A tryptophan on a β-strand, with histidines and a loop arginine nearby, was the most distinctive residue of this site on an alphaproteobacterial ferroxidase. The binder was a 122-residue nanobody (VHH), numbered sequentially rather than by an antibody scheme. The structures and binding effects below all came from a prediction model, so they are plausible guesses and not measurements.

Target, possibly one domain of the protein: MSLDESQFHEIADTFLDELFDHLDEQIGDRADVDMEDGILNVELDAGGTYIINKHAPNKQIWLASPKSGASHYEYKDERWIGTRDGADLQNRLAEELNVTLS

Starting nanobody: QVQLQESGGGSVQAGGSLKLSCAASGRVSSILDMGWFRQAPGQDREFVATIMWGDRTVYADSVKGRFTISRDNAKNTGYLQMNSLKPEDTAVYYCAAYILLEGEEEEYSDYWGQGTQVTVSS

In silico complex, binder last:
């Protein structure tokens, strides 16, 4: 099922807001978790910065990770799935940041 | 169709330097990001470095301070300068890129190179 632009923004913004809340709650004592202009930034106290944002033209969420680099996710079956490797975005973040998400 | 071709691999003594190149050819409108991964025998593929939109760079901890990623958008080519090489850097290095294809519609695709061998002897 393809999304129109309005649906994409609604689904992606909801996802990023919830992700922000969960990360801030779980790792806020070891990272600076910030949302600015729709961009989620996670600066780890131990070093390293994650950036997660929307890319509206192709209806994706883009991740920059200090552990796995750049990756790009599209919405499929109520999940954000990597275009390169089929990885679930939440599972990747949970593993890399050692948190429980969803 | 896009192809990524790595070059610049080879053998070097520990402490030495190498510069890898990754040239993209074919229907390339622009390269959104380009990165390097490496795989040693019997190991999982490992992230090395990436250069992203706005020329932001991210490095794996194991190479930070020793490796520098860059690119020349006019040549559709990325580079990995590897200094202070160690035997543990021995691996096949793969280029990966996320590319906006030439065409009337915005089409993005992921591409991998075939790899170039880097061998660092003690």

In the starting model, binder L32, W53 and Y98 gathered around that tryptophan, target W62. Binder framework residue F47 lay across target P66 to G69, and binder D110 formed a salt bridge with target R84. Every swap below was in the binder, and each variant was compared with the template, meaning the best design up to that point.

With V58L in CDR2 and Y98F in CDR3, predicted binding was weaker. The leucine touched target A64 instead of P66. The phenylalanine still sat against target W62 and H72 but lacked the hydroxyl that had hydrogen-bonded to Q60. Losing that bond may have mattered, though binder F47 also left target P66 and binder R56 left target I51.

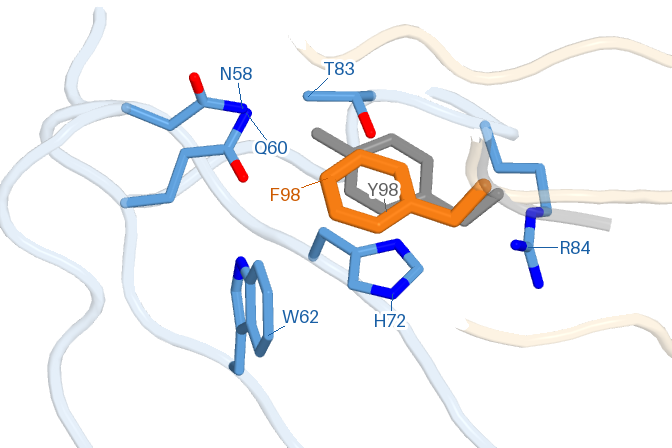
Y98F near target Q60, W62 and H72, with the old side chain gray, the new one orange and target residues blue. In every panel, a dashed line is a polar contact in that particular model; the text goes by what most predictions agree on, which may be fewer bonds.

The CDR3 pair Y108L and D110V came out far behind in the prediction, and the model could not place the binder reliably. The tyrosine had rested on target N58. Valine could not reproduce the aspartate's salt bridge to target R84, a plausible part of the cost.

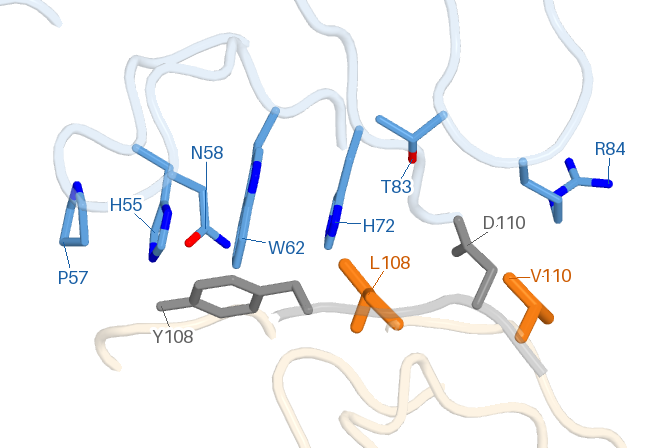
Y108L and D110V near target N58 and R84.

R56V with V58M left predicted binding about the same. The short valine gave up the arginine's contact with target I51, while methionine kept P66 and added A64 and S65. The loss and gain within CDR2 may have offset each other.

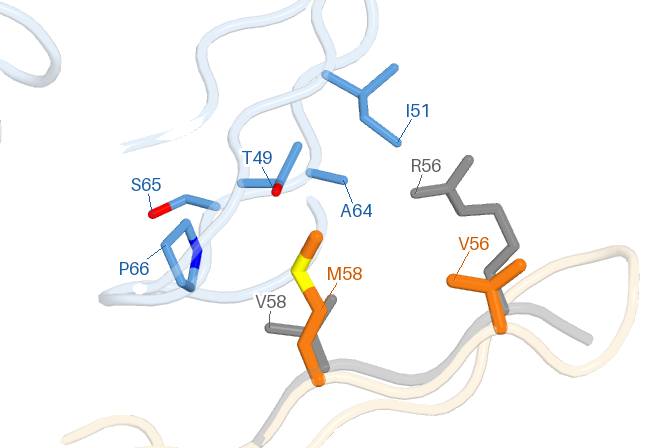
R56V and V58M near target I51, A64, S65 and P66.

The calculation favored W53L, R56F and S109E, and this variant became the template. In CDR2, leucine kept the contact with target W62, and phenylalanine took over target I51, arguably a better partner for an isoleucine than a charged arginine. Binder Y98 also packed against target Q60. Position 109 in CDR3 made no lasting contact before or after, and no single swap could be credited.

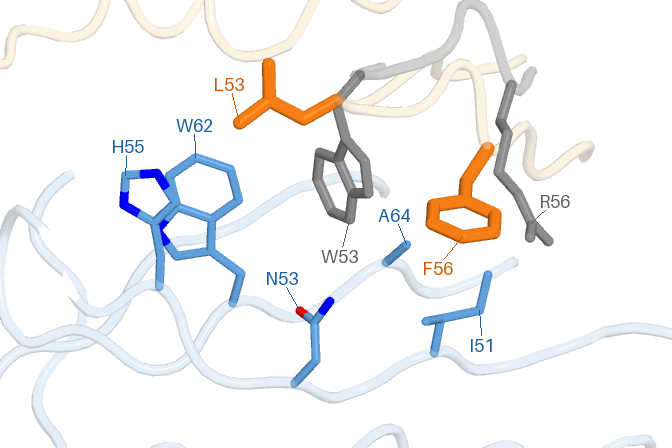
W53L and R56F near target I51 and W62.

D33L in CDR1, combined with Y108D, was disfavored. Leucine kept target A70 and reached W62 but could not retain the aspartate's hydrogen bond to H72. At 108, a hydrogen bond to target N58 replaced ring packing, and binder D110 lost some of its hold on target T83 and R84. The added nonpolar contacts apparently did not cover these losses.

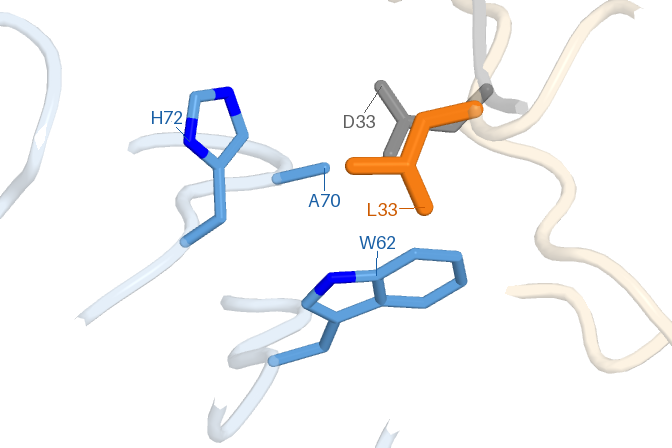
D33L near target W62, A70 and H72.

Y98W and Y108L made predicted binding much weaker. The tryptophan touched target H72 and T83 but gave up both W62 and the hydrogen bond to Q60, suggesting that the larger ring could not sit as tyrosine had. The leucine only grazed target N58 and Q60.

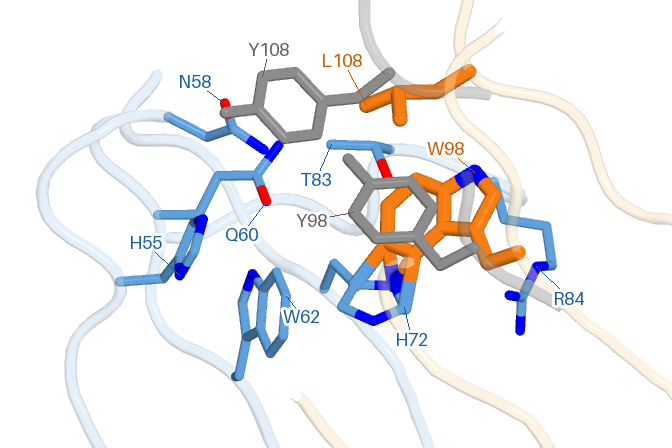
Y98W and Y108L near target N58, Q60, W62, H72 and T83.

A variant with V58F, Y108Q and D110Y came out far behind. The phenylalanine spread from target P66 onto T49, I51, A64 and S65, and the glutamine hydrogen-bonded to N58. However, tyrosine at 110 merely packed against target H72 and R84, without the salt bridge or the hydrogen bond to T83. Binder F47 also lost target K67 and S68. Broader packing in one place did not rescue the prediction.

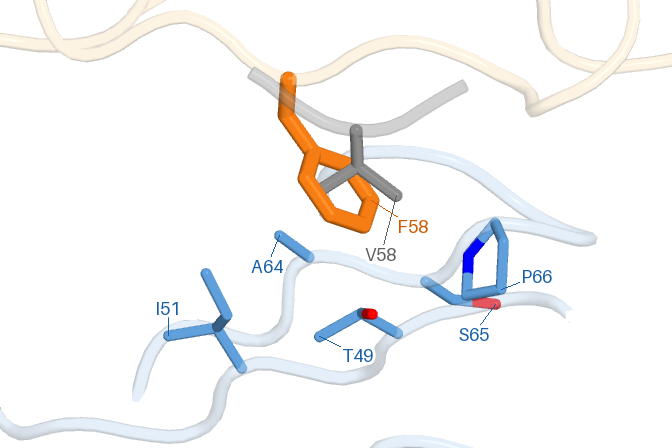
V58F near target T49, I51, A64, S65 and P66.

M52F and L53W in CDR2 made no appreciable difference to the calculation. Phenylalanine kept target A64 and traded W62 for A70, while tryptophan at 53 had no consistent partner. Both positions thus let go of target W62, so CDR2 contact with that ring seemed dispensable.

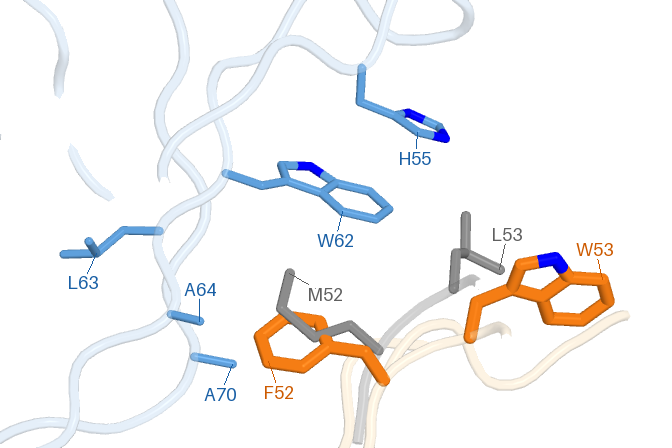
M52F and L53W near target W62, A64 and A70.

With S30R in CDR1 and V58L, predicted binding was stronger, and both swaps entered the template. The leucine lay on target A64 and G69 instead of P66, small residues that may leave room for a longer side chain. Binder D33 gained a salt bridge to target R84, although binder L53 lost target W62. Position 30 stayed off the target. V58L had also appeared in the weaker variant with Y98F, so its own contribution remained uncertain.

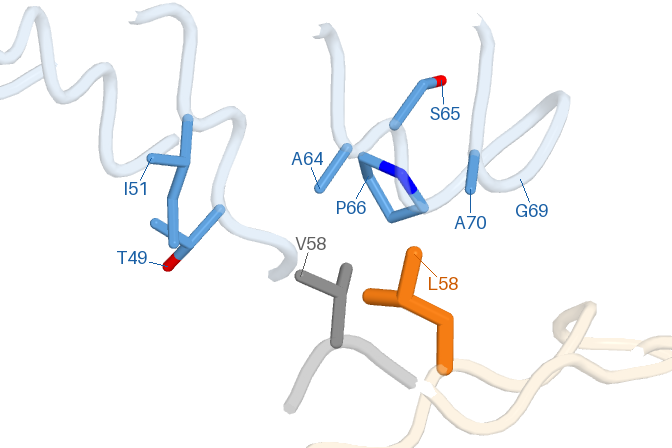
V58L near target A64, P66 and G69.

L32M in CDR1 and E106G in CDR3 came out ahead and were carried into the template. Methionine packed against target W62 as leucine had, and glycine gave up a faint contact with target P57. A more adaptable side chain or a more flexible loop might have helped, but the contacts did not explain the gain.

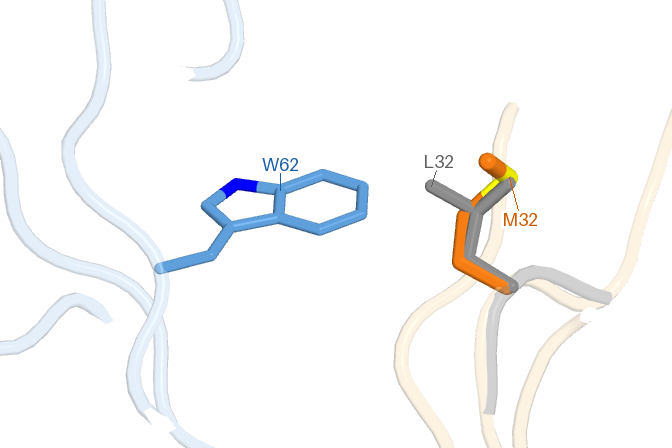
L32M beside target W62.

T50H and F56Y in CDR2, together with Y98R, were strongly disfavored and gave no dependable pose. The threonine had only brushed target G69 and A70, and the phenylalanine had covered I51. Arginine at 98 would have replaced the ring against target W62 and H72 with a positive charge near R84, one possible cause among three.

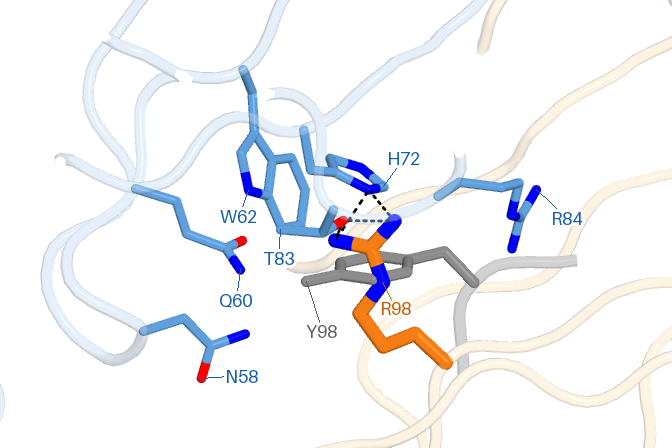
Y98R near target Q60, W62, H72 and R84.

Predicted binding was much weaker with F56L, Y98K and Y108E. Leucine no longer held target I51. Lysine still lay along target W62 and H72 but had no hydrogen bond to Q60. Glutamate added hydrogen bonds to target H55 and N58, where the tyrosine had packed, yet these apparently could not make up for removing three aromatic rings.

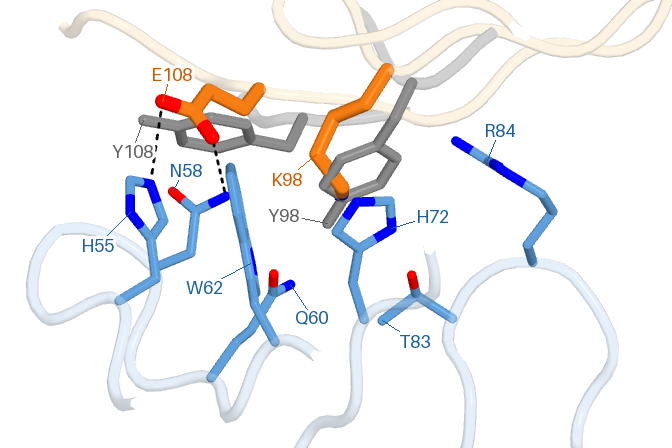
Y98K and Y108E near target H55, N58, Q60, W62 and H72.

M32L with E105D in CDR3 fell far behind in the prediction. The restored leucine still met target W62, and the aspartate grazed P57 where glutamate had had no regular partner. Binder Y108 shifted its packing from target N58 to W62, and binder F47 lost target P66. The interface seemed to have rearranged, but such conservative swaps offered no clear reason for so large a drop.

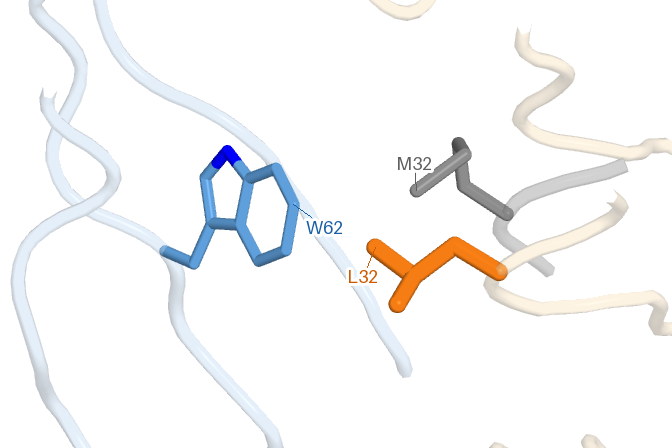
M32L beside target W62.

The calculation strongly disfavored T50R with Y98I, and no trustworthy pose emerged. Arginine may have been too bulky where threonine had skimmed target G69 and A70. Isoleucine had neither the flat ring that met target W62 and H72 nor a hydroxyl for Q60.

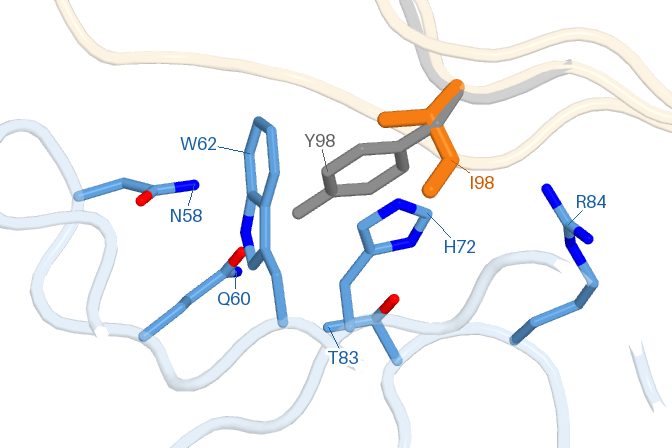
Y98I, laid onto the template's pose, near target Q60, W62 and H72.

D33Q, with A96I and Y108S in CDR3, gave much weaker predicted binding. Glutamine kept the hydrogen bond to target H72 and touched W62 but lost A70 and the salt bridge to R84. Isoleucine pressed on target R84, which alanine had scarcely reached, and binder D110 lost target T83. Serine hydrogen-bonded to target N58 without the former packing on H55 and N58. Disturbing the polar network around the target arginine probably contributed.

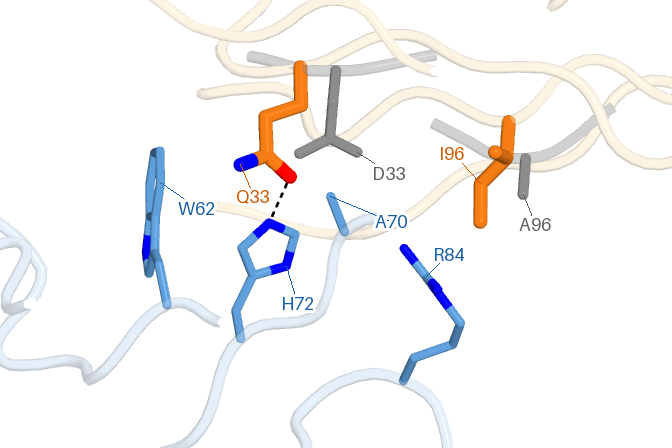
D33Q and A96I near target W62, A70, H72 and R84.

A96D, Y98I and D110N came out far behind, with the binder's placement uncertain. Asparagine removed the charge that had paired with target R84, and isoleucine removed the tyrosine from target Q60, W62 and H72. A new acid at 96, where alanine had lightly touched the arginine, did not compensate.

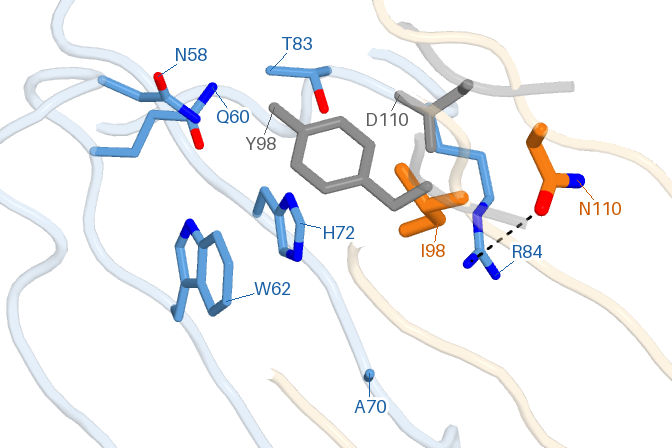
Y98I and D110N near target Q60, W62, H72, T83 and R84.

For the CDR3 swaps A97D, Y98W and D110G, predicted binding was far weaker and the pose unresolved. Glycine left no side chain to bond with target T83 and R84, and tryptophan lacked the hydroxyl for Q60. Aspartate at 97, another position just within reach of target R84, did not restore the prediction.

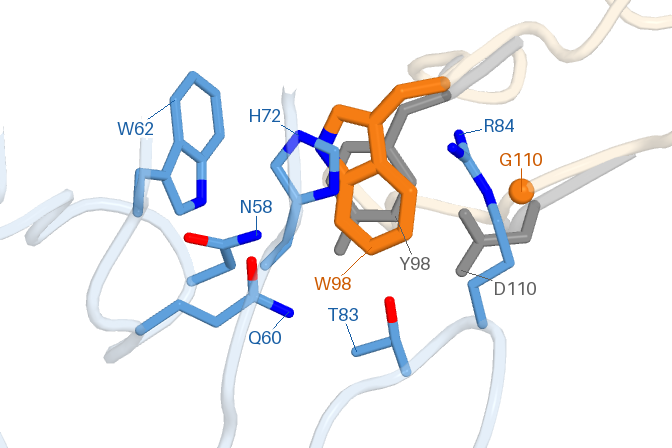
Y98W and D110G, laid onto the template's pose, near target Q60, W62, T83 and R84.

L58P, Y98R and D110I were heavily disfavored, leaving no reliable complex to inspect. Proline replaced the leucine on target A64 and G69 and may have strained the binder backbone. The other swaps put a positive charge near target R84 while removing one of its acidic partners, a likely mismatch.

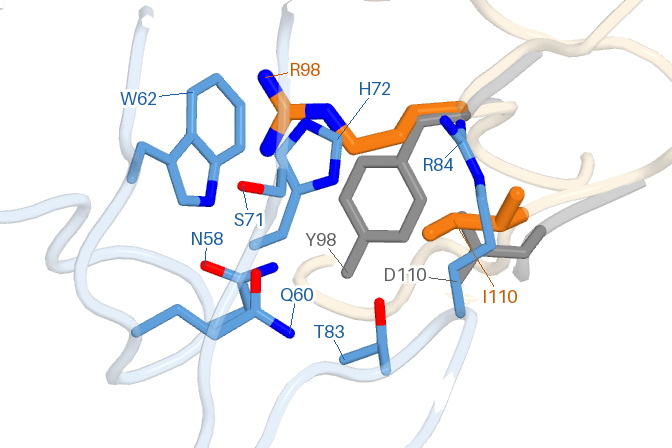
Y98R and D110I, laid onto the template's pose, near target W62, H72 and R84.

A96Q with Y108L came out behind in the prediction. Glutamine leaned on target R84 more than alanine had, while binder D33 lost its salt bridge there and binder D110 lost packing on target T83, which suggested crowding. Leucine kept target N58 but not H55.

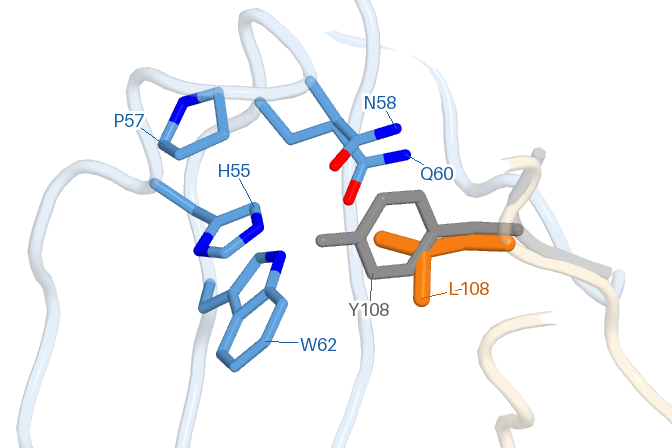
Y108L near target H55 and N58.

The best design overall carried S30R, L32M, W53L, R56F, V58L, E106G and S109E. It came out far ahead of the start in the prediction, with a confidently modelled interface.

Final nanobody: QVQLQESGGGSVQAGGSLKLSCAASGRVSRIMDMGWFRQAPGQDREFVATIMLGDFTLYADSVKGRFTISRDNAKNTGYLQMNSLKPEDTAVYYCAAYILLEGEEGEYEDYWGQGTQVTVSS

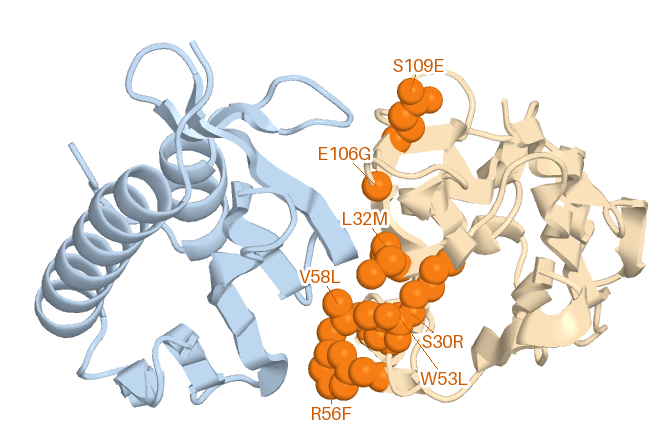
The whole final complex, with the target pale blue, the binder pale orange and side chains that differ from the start as orange spheres.

The predictions favored a tyrosine at binder position 98, with its ring on target W62 and H72 and its hydroxyl on Q60. They also favored aspartates at binder 33 and 110, both pairing with target R84 and hydrogen-bonding to H72 and T83 respectively, and a tyrosine at binder 108 against target H55 and N58. Every variant that altered one of these four came out behind, although swaps always came in groups, so individual roles remained inferences.

Around that core, the preferred design used nonpolar side chains: binder M32 on target W62, binder F47 across target P66 to G69, binder M52 and L58 over target A64, and binder F56 on target I51. Binder positions 52, 53, 56 and 58 tolerated some variation. The calculations argued against neutralizing either aspartate, replacing either tyrosine even when new hydrogen bonds formed, and, less certainly, enlarging binder T50 or A96.